# Reshaping a nanobody against TM1040_0449

The target was the UPF0102 protein TM1040_0449 from Ruegeria sp.

Target sequence: MTQDARARGQNAHFAGAAAEEIAIRAYLARGLTLVKSRWRGPHGEIDLILRDGETVIFAEVKSSTTRDKAAARIKPAQMQRVFNSAGAFLEGEPLGQLTPARLDVVLVWGAGEVEIIENAYGHG

Starting nanobody, numbered sequentially: QLQLVESGGGLVQAGGSMRLSCAASRNTGSDIMGWHRQAPGKQRELVAKIEGGSASTADSVKGRFTISRDNTKNTVYLQMNSLKVEDTAVYYCAARDQNSLKTYWGQGTQVTVSS

The predicted pose of the binder on its target:
């Protein structure tokens, strides 16, 4: 039985903490460092907080059996709450509210397929 | 896009005063505006910010520095009083778009406080 994430995708997927771990490893492979996971902010919980130099990355992990189903789990109200909690987190940073930052969505599906959508928050 | 240009830095004796200006290429009334500084060998840090009509300053400069804004000139100011040698740094103007986490930075202006 291969442990390759590409060996199985259709009827299984990773969820919860497992999907978050897959997302974390994808960021670590890109050279980022993990700051917090499941951080409870004043406007809602943020799944992952990472750092790339002075830049802080806030990430929400969405998982399902397929990419399109994972993407369908992105909810505007939740993203607004994550954005608001991100602002609160940044107040504790040396650069404060003006810390360079972005909000990503990480899609996890199938047997561990992953896609990072950078800068996934916006009003438009 | 937003361009920020700082001015007003230079050499000043300890105990003195100086005012920095930050000119913006567009109206920034809906943005968070801030002044940051970076001393040699140290990380950049927030010094003061203004959002709407609300201003705040870092504890290290409380009572000595004041941020203000002139919306008719798209300019933000940092008034620095009772300057100390430890205030020596490059001072940066920054803005954050209200609808994103994107931050715009000026190129900085040097402030050197001599004893």
């Amino acid at each position: 039985m291969t442990q390759d994430a590409r060996a199985r995708g259709q009827n299984a997927h990773f969820a919860g903490a497992a999907a978050e771990e897959i997302a974390i490893r994808a960021y670590l492979a890109r050279g980022l460092t993990l700051v917090k996971s499941r951080w409870r902010g004043p406007h809602g919980e943020i799944d992952l907080i990472l750092r790339d130099g002075e830049t802080v990355i806030f990430a929400e992990v969405k998982s399902s059996t397929t990419r399109d189903k994972a993407a369908a789990r992105i909810k505007p109200a939740q993203m607004q709450r994550v954005f608001n909690s991100a602002g609160a987190f940044l107040e504790g940073e040396p650069l404060g509210q003006l810390t360079p930052a972005r909000l990503d969505v990480v899609l996890v599906w199938g047997a561990g397929e992953v896609e990072i959508i950078e800068n996934a928050y916006g009003h438009g | 896009q937003l361009q920020l240009v700082e001015s007003g830095g230079g050499l000043v004796q300890a105990g003195g005063s100086m005012r920095l200006s930050c000119a913006a290429s567009r109206n920034t009334g809906s943005d968070i505006m801030g002044w940051h500084r970076q001393a040699p060998g140290k990380q950049r840090e927030l010094v003061a910010k203004i959002e709407g009509g609300s201003a705040s300053t870092a504890d290290s400069v409380k009572g000595r520095f004041t941020i203000s804004r002139d919306n008719t000139k798209n300019t933000v100011y940092l008034q620095m009083n009772s300057l100390k040698v430890e205030d020596t740094a490059v001072y940066y103007c920054a803005a954050r778009d209200q609808n994103s986490l994107k931050t715009y930075w000026g190129q900085g202006t040097q402030v050197t406080v001599s004893s």

All structures and changes in binding were predictions, not measurements.

## Mutant 1

The first swaps were I32L in CDR1 and L101Y in CDR3. Binder I32 had rested on target Q97 and L98, and binder L101 on target F58, F83, A101 and R102. The predicted hold on the target was looser. No reliable pose emerged, though tyrosine's hydroxyl may have suited that largely nonpolar patch poorly.

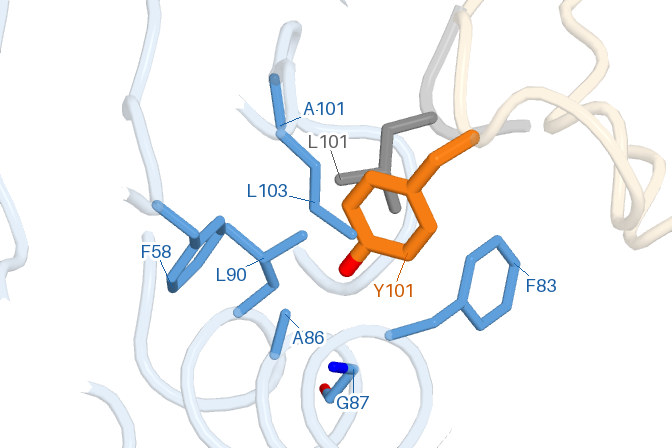
Binder L101Y, with the old side chain gray and the new one orange, among target F58, F83 and A101 in blue. Throughout, dashed lines are the polar contacts of just the one model drawn; some don't hold up in repeat predictions, and the text doesn't count them.

## Mutant 2

L101V altered the same leucine, while S100G removed a serine side chain that grazed target F83. Against the current lead, still the starting nanobody, this was predicted to be a far poorer binder. Its placement was uncertain; valine's shorter reach or glycine's flexibility could have been responsible.

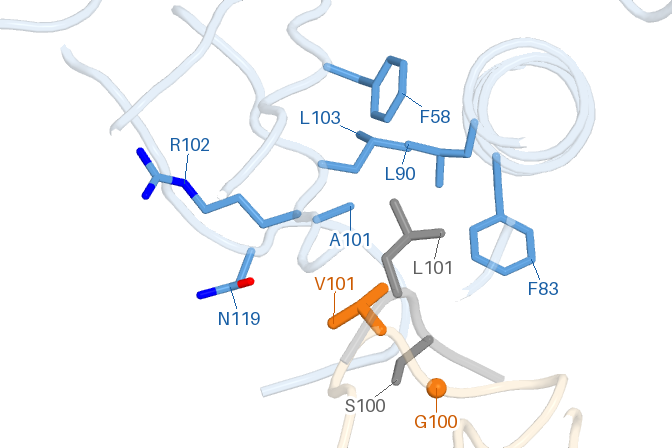
Binder L101V and S100G near target F58, F83 and R102.

## Mutant 3

This mutant combined S30N, Q98V, N99T and T103S. Binder S30 had no stable contact, binder Q98 and N99 brushed target F83, and binder T103 lay against target L98, hydrogen-bonding to its backbone. Predicted affinity weakened sharply. Without a trustworthy pose, the contacts offered no explanation.

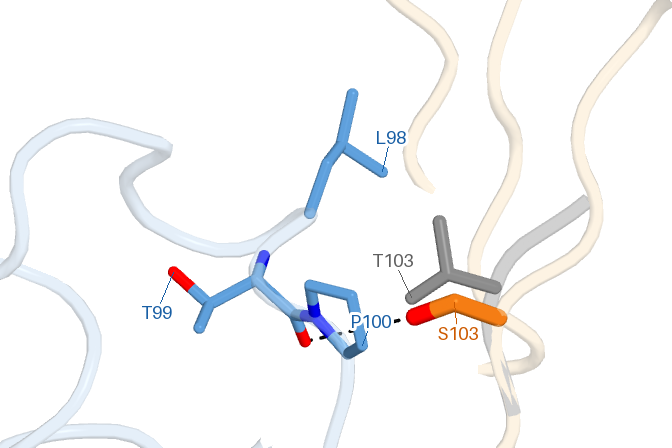
Binder T103S beside target L98, T99 and P100.

## Mutant 4

R96Y replaced an arginine bonded to the backbone of target Q97, and S100R enlarged the serine near target F83. Incorporating both was expected to reduce affinity greatly. The complex was not confidently modelled, but losing arginine's long-reaching hydrogen-bond donor was a plausible cause.

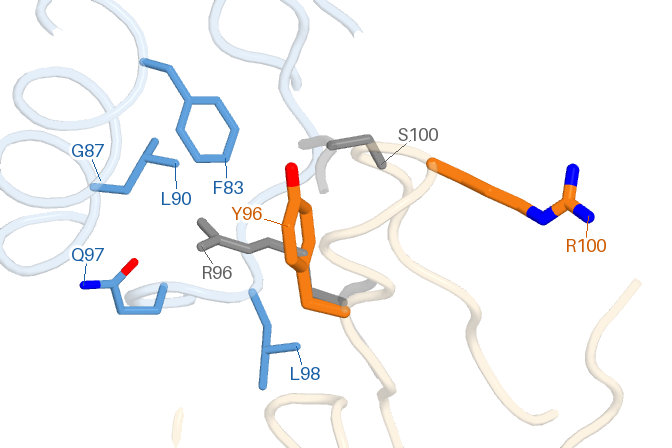
Binder R96Y and S100R, overlaid on the earlier pose, with target F83, Q97 and L98.

## Mutant 5

G34K and A94V changed two small residues beside target L98, which the glycine skimmed and the alanine pressed against. The modelled grip became much looser. No dependable pose remained, perhaps because the added bulk took space the target leucine needed.

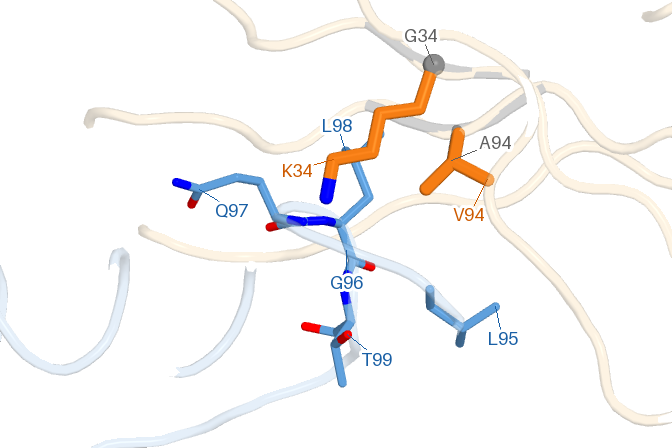
Binder A94V and G34K, overlaid on the earlier pose, with target L95 and L98.

## Mutant 6

I32V shortened the side chain against target Q97 and L98, while L101F replaced the leucine against target F58 and F83. Relative to the current lead, predicted binding was far poorer, and the pose was unresolved. Both swaps kept hydrophobic character, suggesting that shape also mattered at one or both sites.

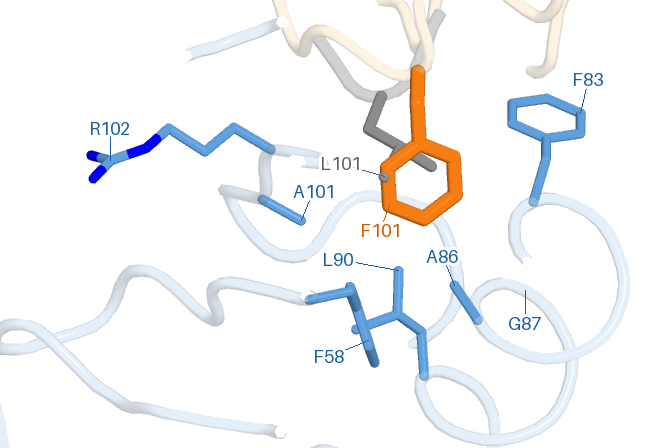
Binder L101F among target F58, F83 and L90.

## Mutant 7

A94G removed the methyl group touching target L98, and L101I moved the branch point of the side chain against target F58 and F83. The pair weakened computed affinity. No convincing pose was found; either swap could have spoiled a close fit.

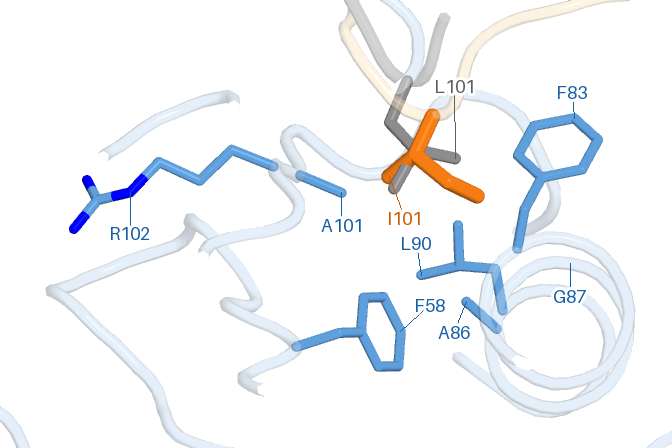
Binder L101I near target F58, F83 and A101.

## Mutant 8

D97H and N99D both fell in CDR3. Binder D97 had no lasting contact, and binder N99 only brushed target F83, Y121 and H123. Together they were predicted to boost affinity, and this mutant became the current lead.

Binder D99 now lay against target H123 with a backbone-to-backbone hydrogen bond, and binder S100 also bonded to that histidine's backbone. Binder H97 found no steady partner, and binder L101 lost contact with target F58. The loop probably sat better against the target's C-terminal tail, though neither swap was tested alone.

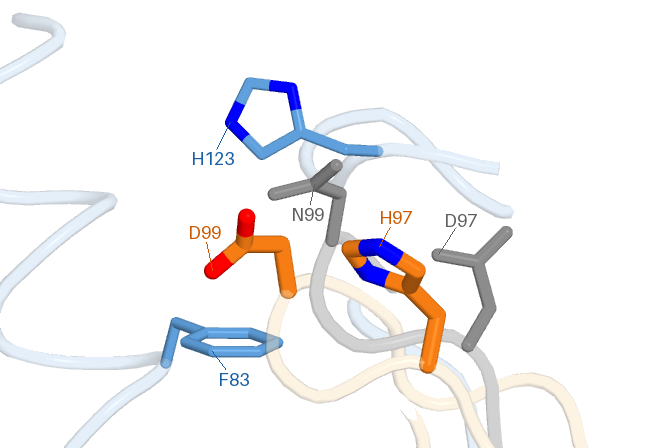
Binder N99D and D97H with target F83 and H123.

## Mutant 9

Next came E51L, S100T, L101M and K102W. Binder E51 and K102 had grazed target Q97 and A101, respectively; the serine bonded to target H123, and the leucine contacted target F83 and A101 through L103. The predicted hold loosened.

Binder M101 reached target F58 and made a backbone bond with target G122, while binder W102 leaned on target H123. However, binder T100 lacked the serine's bond, and binder L51 had no steady contact. The added contacts left the decline without a clear explanation.

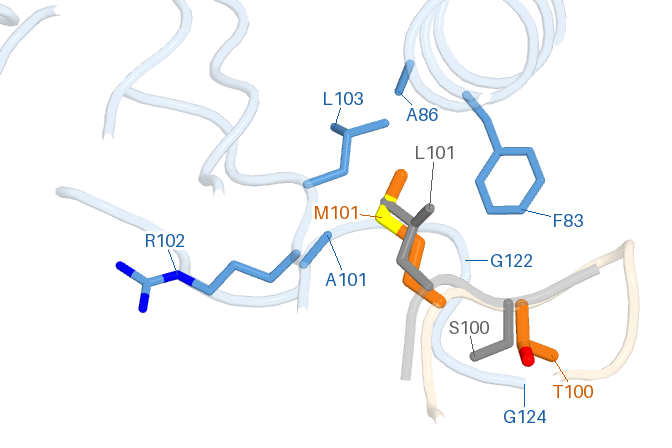
Binder L101M and S100T near target F83, L103 and G122.

## Mutant 10

K49Y replaced a CDR2 lysine hydrogen-bonded to target Q97, and A94F replaced the alanine against target L98. Compared with the current lead, this was modelled as a far poorer binder. It could not be placed reliably; crowding around the target leucine or loss of the lysine's bond may have contributed.

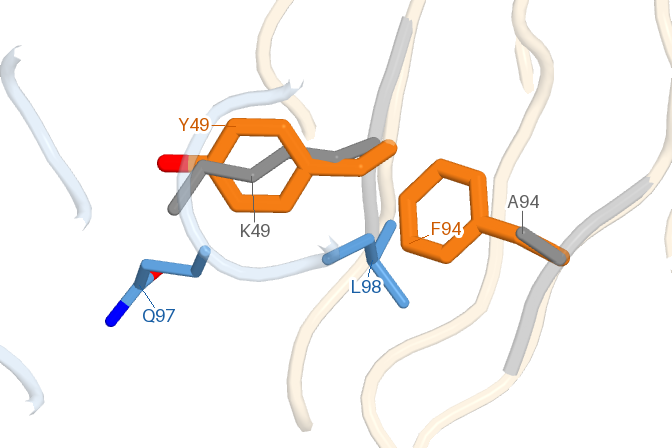
Binder K49Y and A94F, overlaid on the earlier pose, with target Q97 and L98.

## Mutant 11

I32V, E51T, R96L and T103Y all changed residues touching target Q97 or L98, with the arginine and threonine supplying hydrogen bonds to that backbone. Expected affinity fell steeply. The new contacts were uncertain, but leucine could not reproduce arginine's side-chain bond, and tyrosine was probably too long to reproduce threonine's.

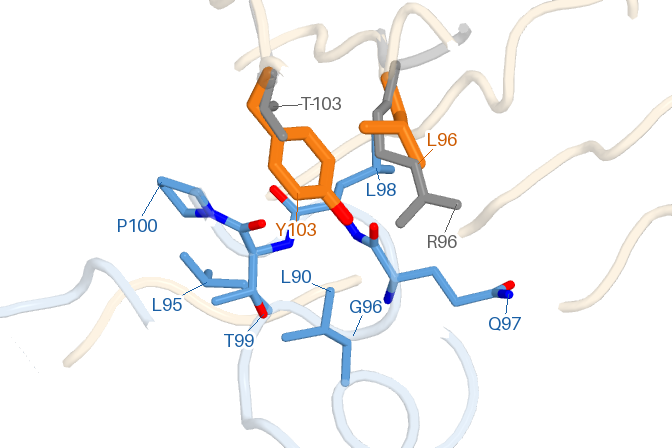
Binder T103Y and R96L, overlaid on the earlier pose, with target Q97, L98 and P100.

## Mutant 12

G34V and A95F enlarged two residues that only lightly touched target L98. Introducing them was predicted to cut affinity severely. No credible pose resulted; the bulk may have obstructed that leucine or disturbed the nanobody's own packing.

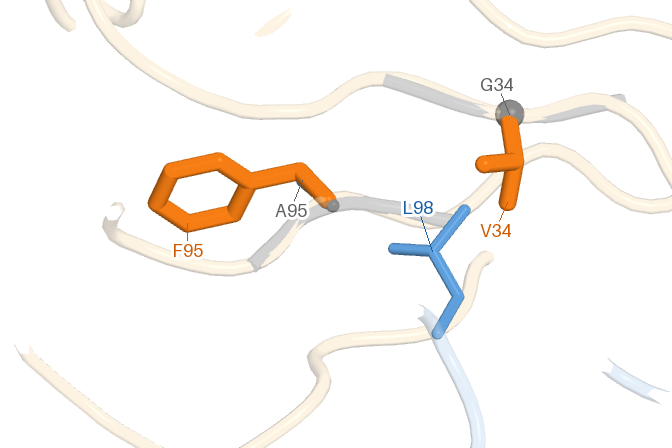
Binder G34V and A95F, overlaid on the earlier pose, with target L98.

## Mutant 13

Here the swaps were I32T, A95Y, S100E and T103A. The serine had bonded to the backbone of target H123, and the other three bordered target L98. The computed hold was far looser, with no settled pose. Weaker packing around that leucine and lost hydroxyl bonds were both plausible reasons.

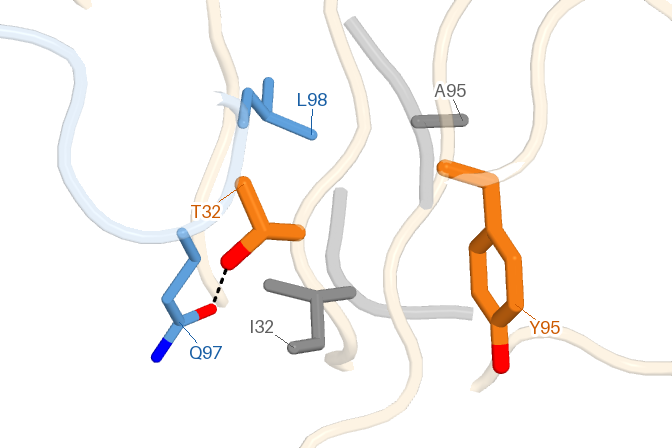
Binder I32T and A95Y beside target Q97 and L98.

## Mutant 14

G34I, K49V, R96F and S100D replaced the glycine beside target L98, both donors to target Q97, and the serine bonded to target H123. Against the current lead, the prediction was a much poorer binder. Its pose was doubtful, but stripping target Q97 of polar partners likely contributed.

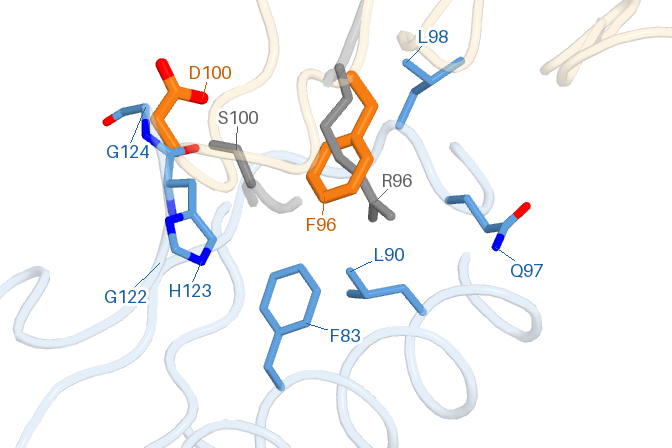
Binder R96F and S100D, overlaid on the earlier pose, with target Q97 and H123.

## Mutant 15

D99F replaced the aspartate paired with target H123, and L101W the leucine against target F83 and A101 through L103. These swaps greatly weakened predicted affinity.

Binder W101 spread further, onto target F58, A86 and L90, and binder Q43 met target P94. Yet binder F99 lost the backbone bond to target H123, and binder K49 lost its bond to target Q97. Broader packing apparently did not make up for them.

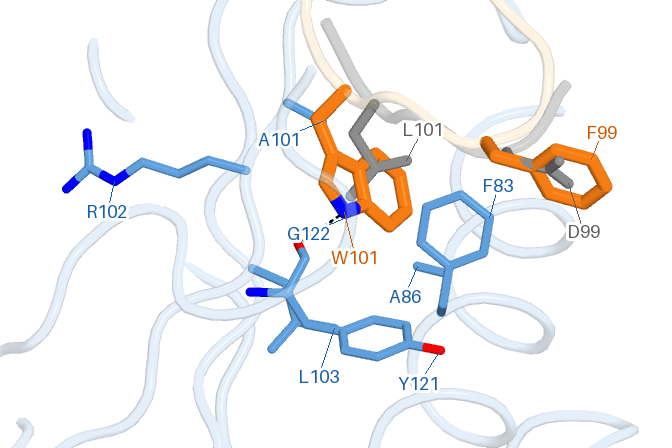
Binder L101W and D99F near target F83, A86 and G122.

## Mutant 16

D99F returned with I32L, changing the residue paired with target H123 and the one resting on target Q97 and L98. Incorporating them was expected to reduce affinity.

Binder L32 kept the same partners, whereas binder F99 and S100 both lacked the lead's bonds to target H123. That pointed toward the phenylalanine, although it was never tested alone.

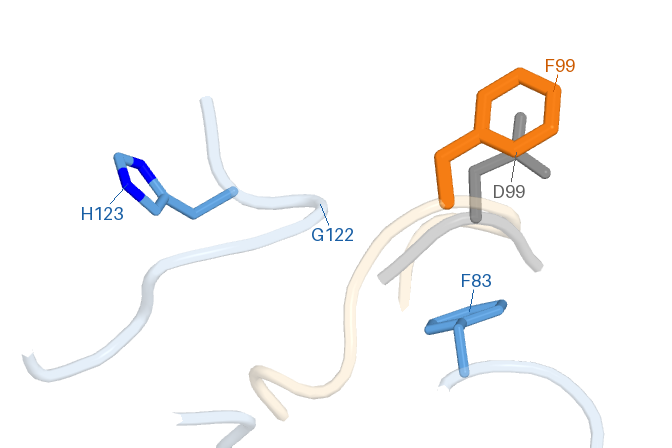
Binder D99F beside target F83, G122 and H123.

## Mutant 17

K102T and T103S trimmed neighbouring CDR3 residues. The lysine had grazed target A101, while the threonine touched target L98 and bonded to its backbone. The predicted hold tightened, and both swaps joined the current lead.

Binder S103 kept the hydrogen bond without the packing, and binder T102 brushed target A101 and N119. Binder L101 gained target F58 and A86, and binder W105 reached target P100, although binder S100 lost its bond to target H123. The smaller pair may have let CDR3 settle more snugly.

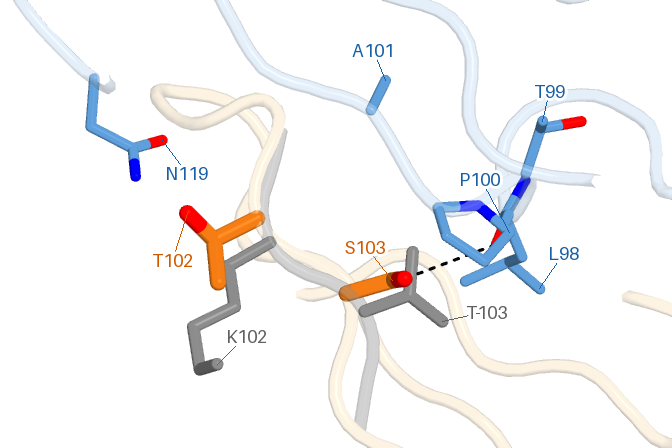
Binder T103S and K102T with target L98, A101 and N119.

## Mutant 18

This mutant carried S30N and M33A in CDR1, with K49R and S56R in CDR2. Neither serine had a stable contact, the methionine skimmed target L98, and the lysine bonded to target Q97. Against the current lead, it was predicted to be a better binder, and all four swaps were kept.

Binder R49 and R56 both formed salt bridges with target E91, the former also resting on target Q97. Binder R96 added a bond to target Q97 and contact with target L98, while binder L101 lost target A86. Binder N30 and A33 gained no contacts. Charge pairing was the likeliest benefit, though it was not isolated.

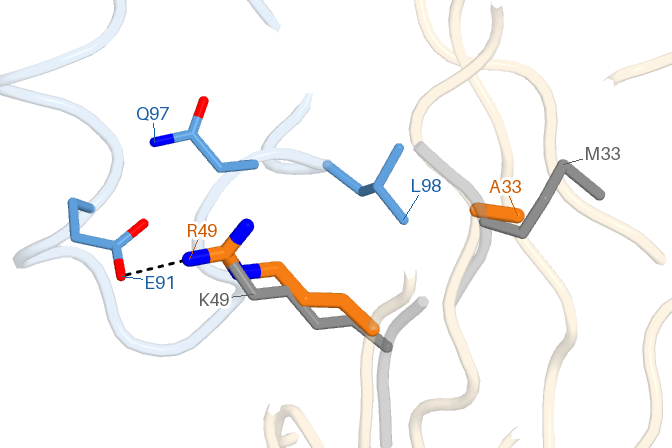
Binder K49R and M33A with target E91, Q97 and L98.

## What the target wanted

Mutant 18 was the overall best, predicted to bind far better than the start through a confidently modelled interface. It carried S30N, M33A, K49R, S56R, D97H, N99D, K102T and T103S.

Final sequence: QLQLVESGGGLVQAGGSMRLSCAASRNTGNDIAGWHRQAPGKQRELVARIEGGSARTADSVKGRFTISRDNTKNTVYLQMNSLKVEDTAVYYCAARHQDSLTSYWGQGTQVTVSS

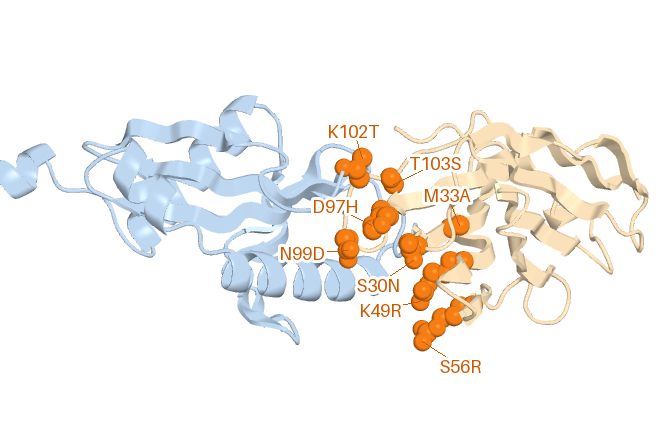
The final complex, with the target pale blue, the binder pale orange and side chains differing from the start as orange spheres.

The predictions favored a close fit around the target's P94 to L98 loop. The binder's unchanged framework residues H36, R44 and W105 held target L95, and binder L46 bonded to the backbone of target P94. Around target Q97 and L98, the favored binder had isoleucine at 32, small residues at 34, 94 and 95, arginine at 96 and a small hydroxyl side chain at 103.

Elsewhere, they favored leucine at binder 101 against target F58 and F83, aspartate at binder 99 with histidine at 97 beside target H123, and arginines at binder 49 and 56 facing target E91.

They argued against adding bulk near target L98, removing donors to target Q97, putting phenylalanine at binder 99, or replacing binder L101, even with residues that touched more of the target. Because swaps always came in groups, these preferences remained inferences: S30N and T103S both appeared in a mutant predicted to bind far worse, yet both ended up in the best design.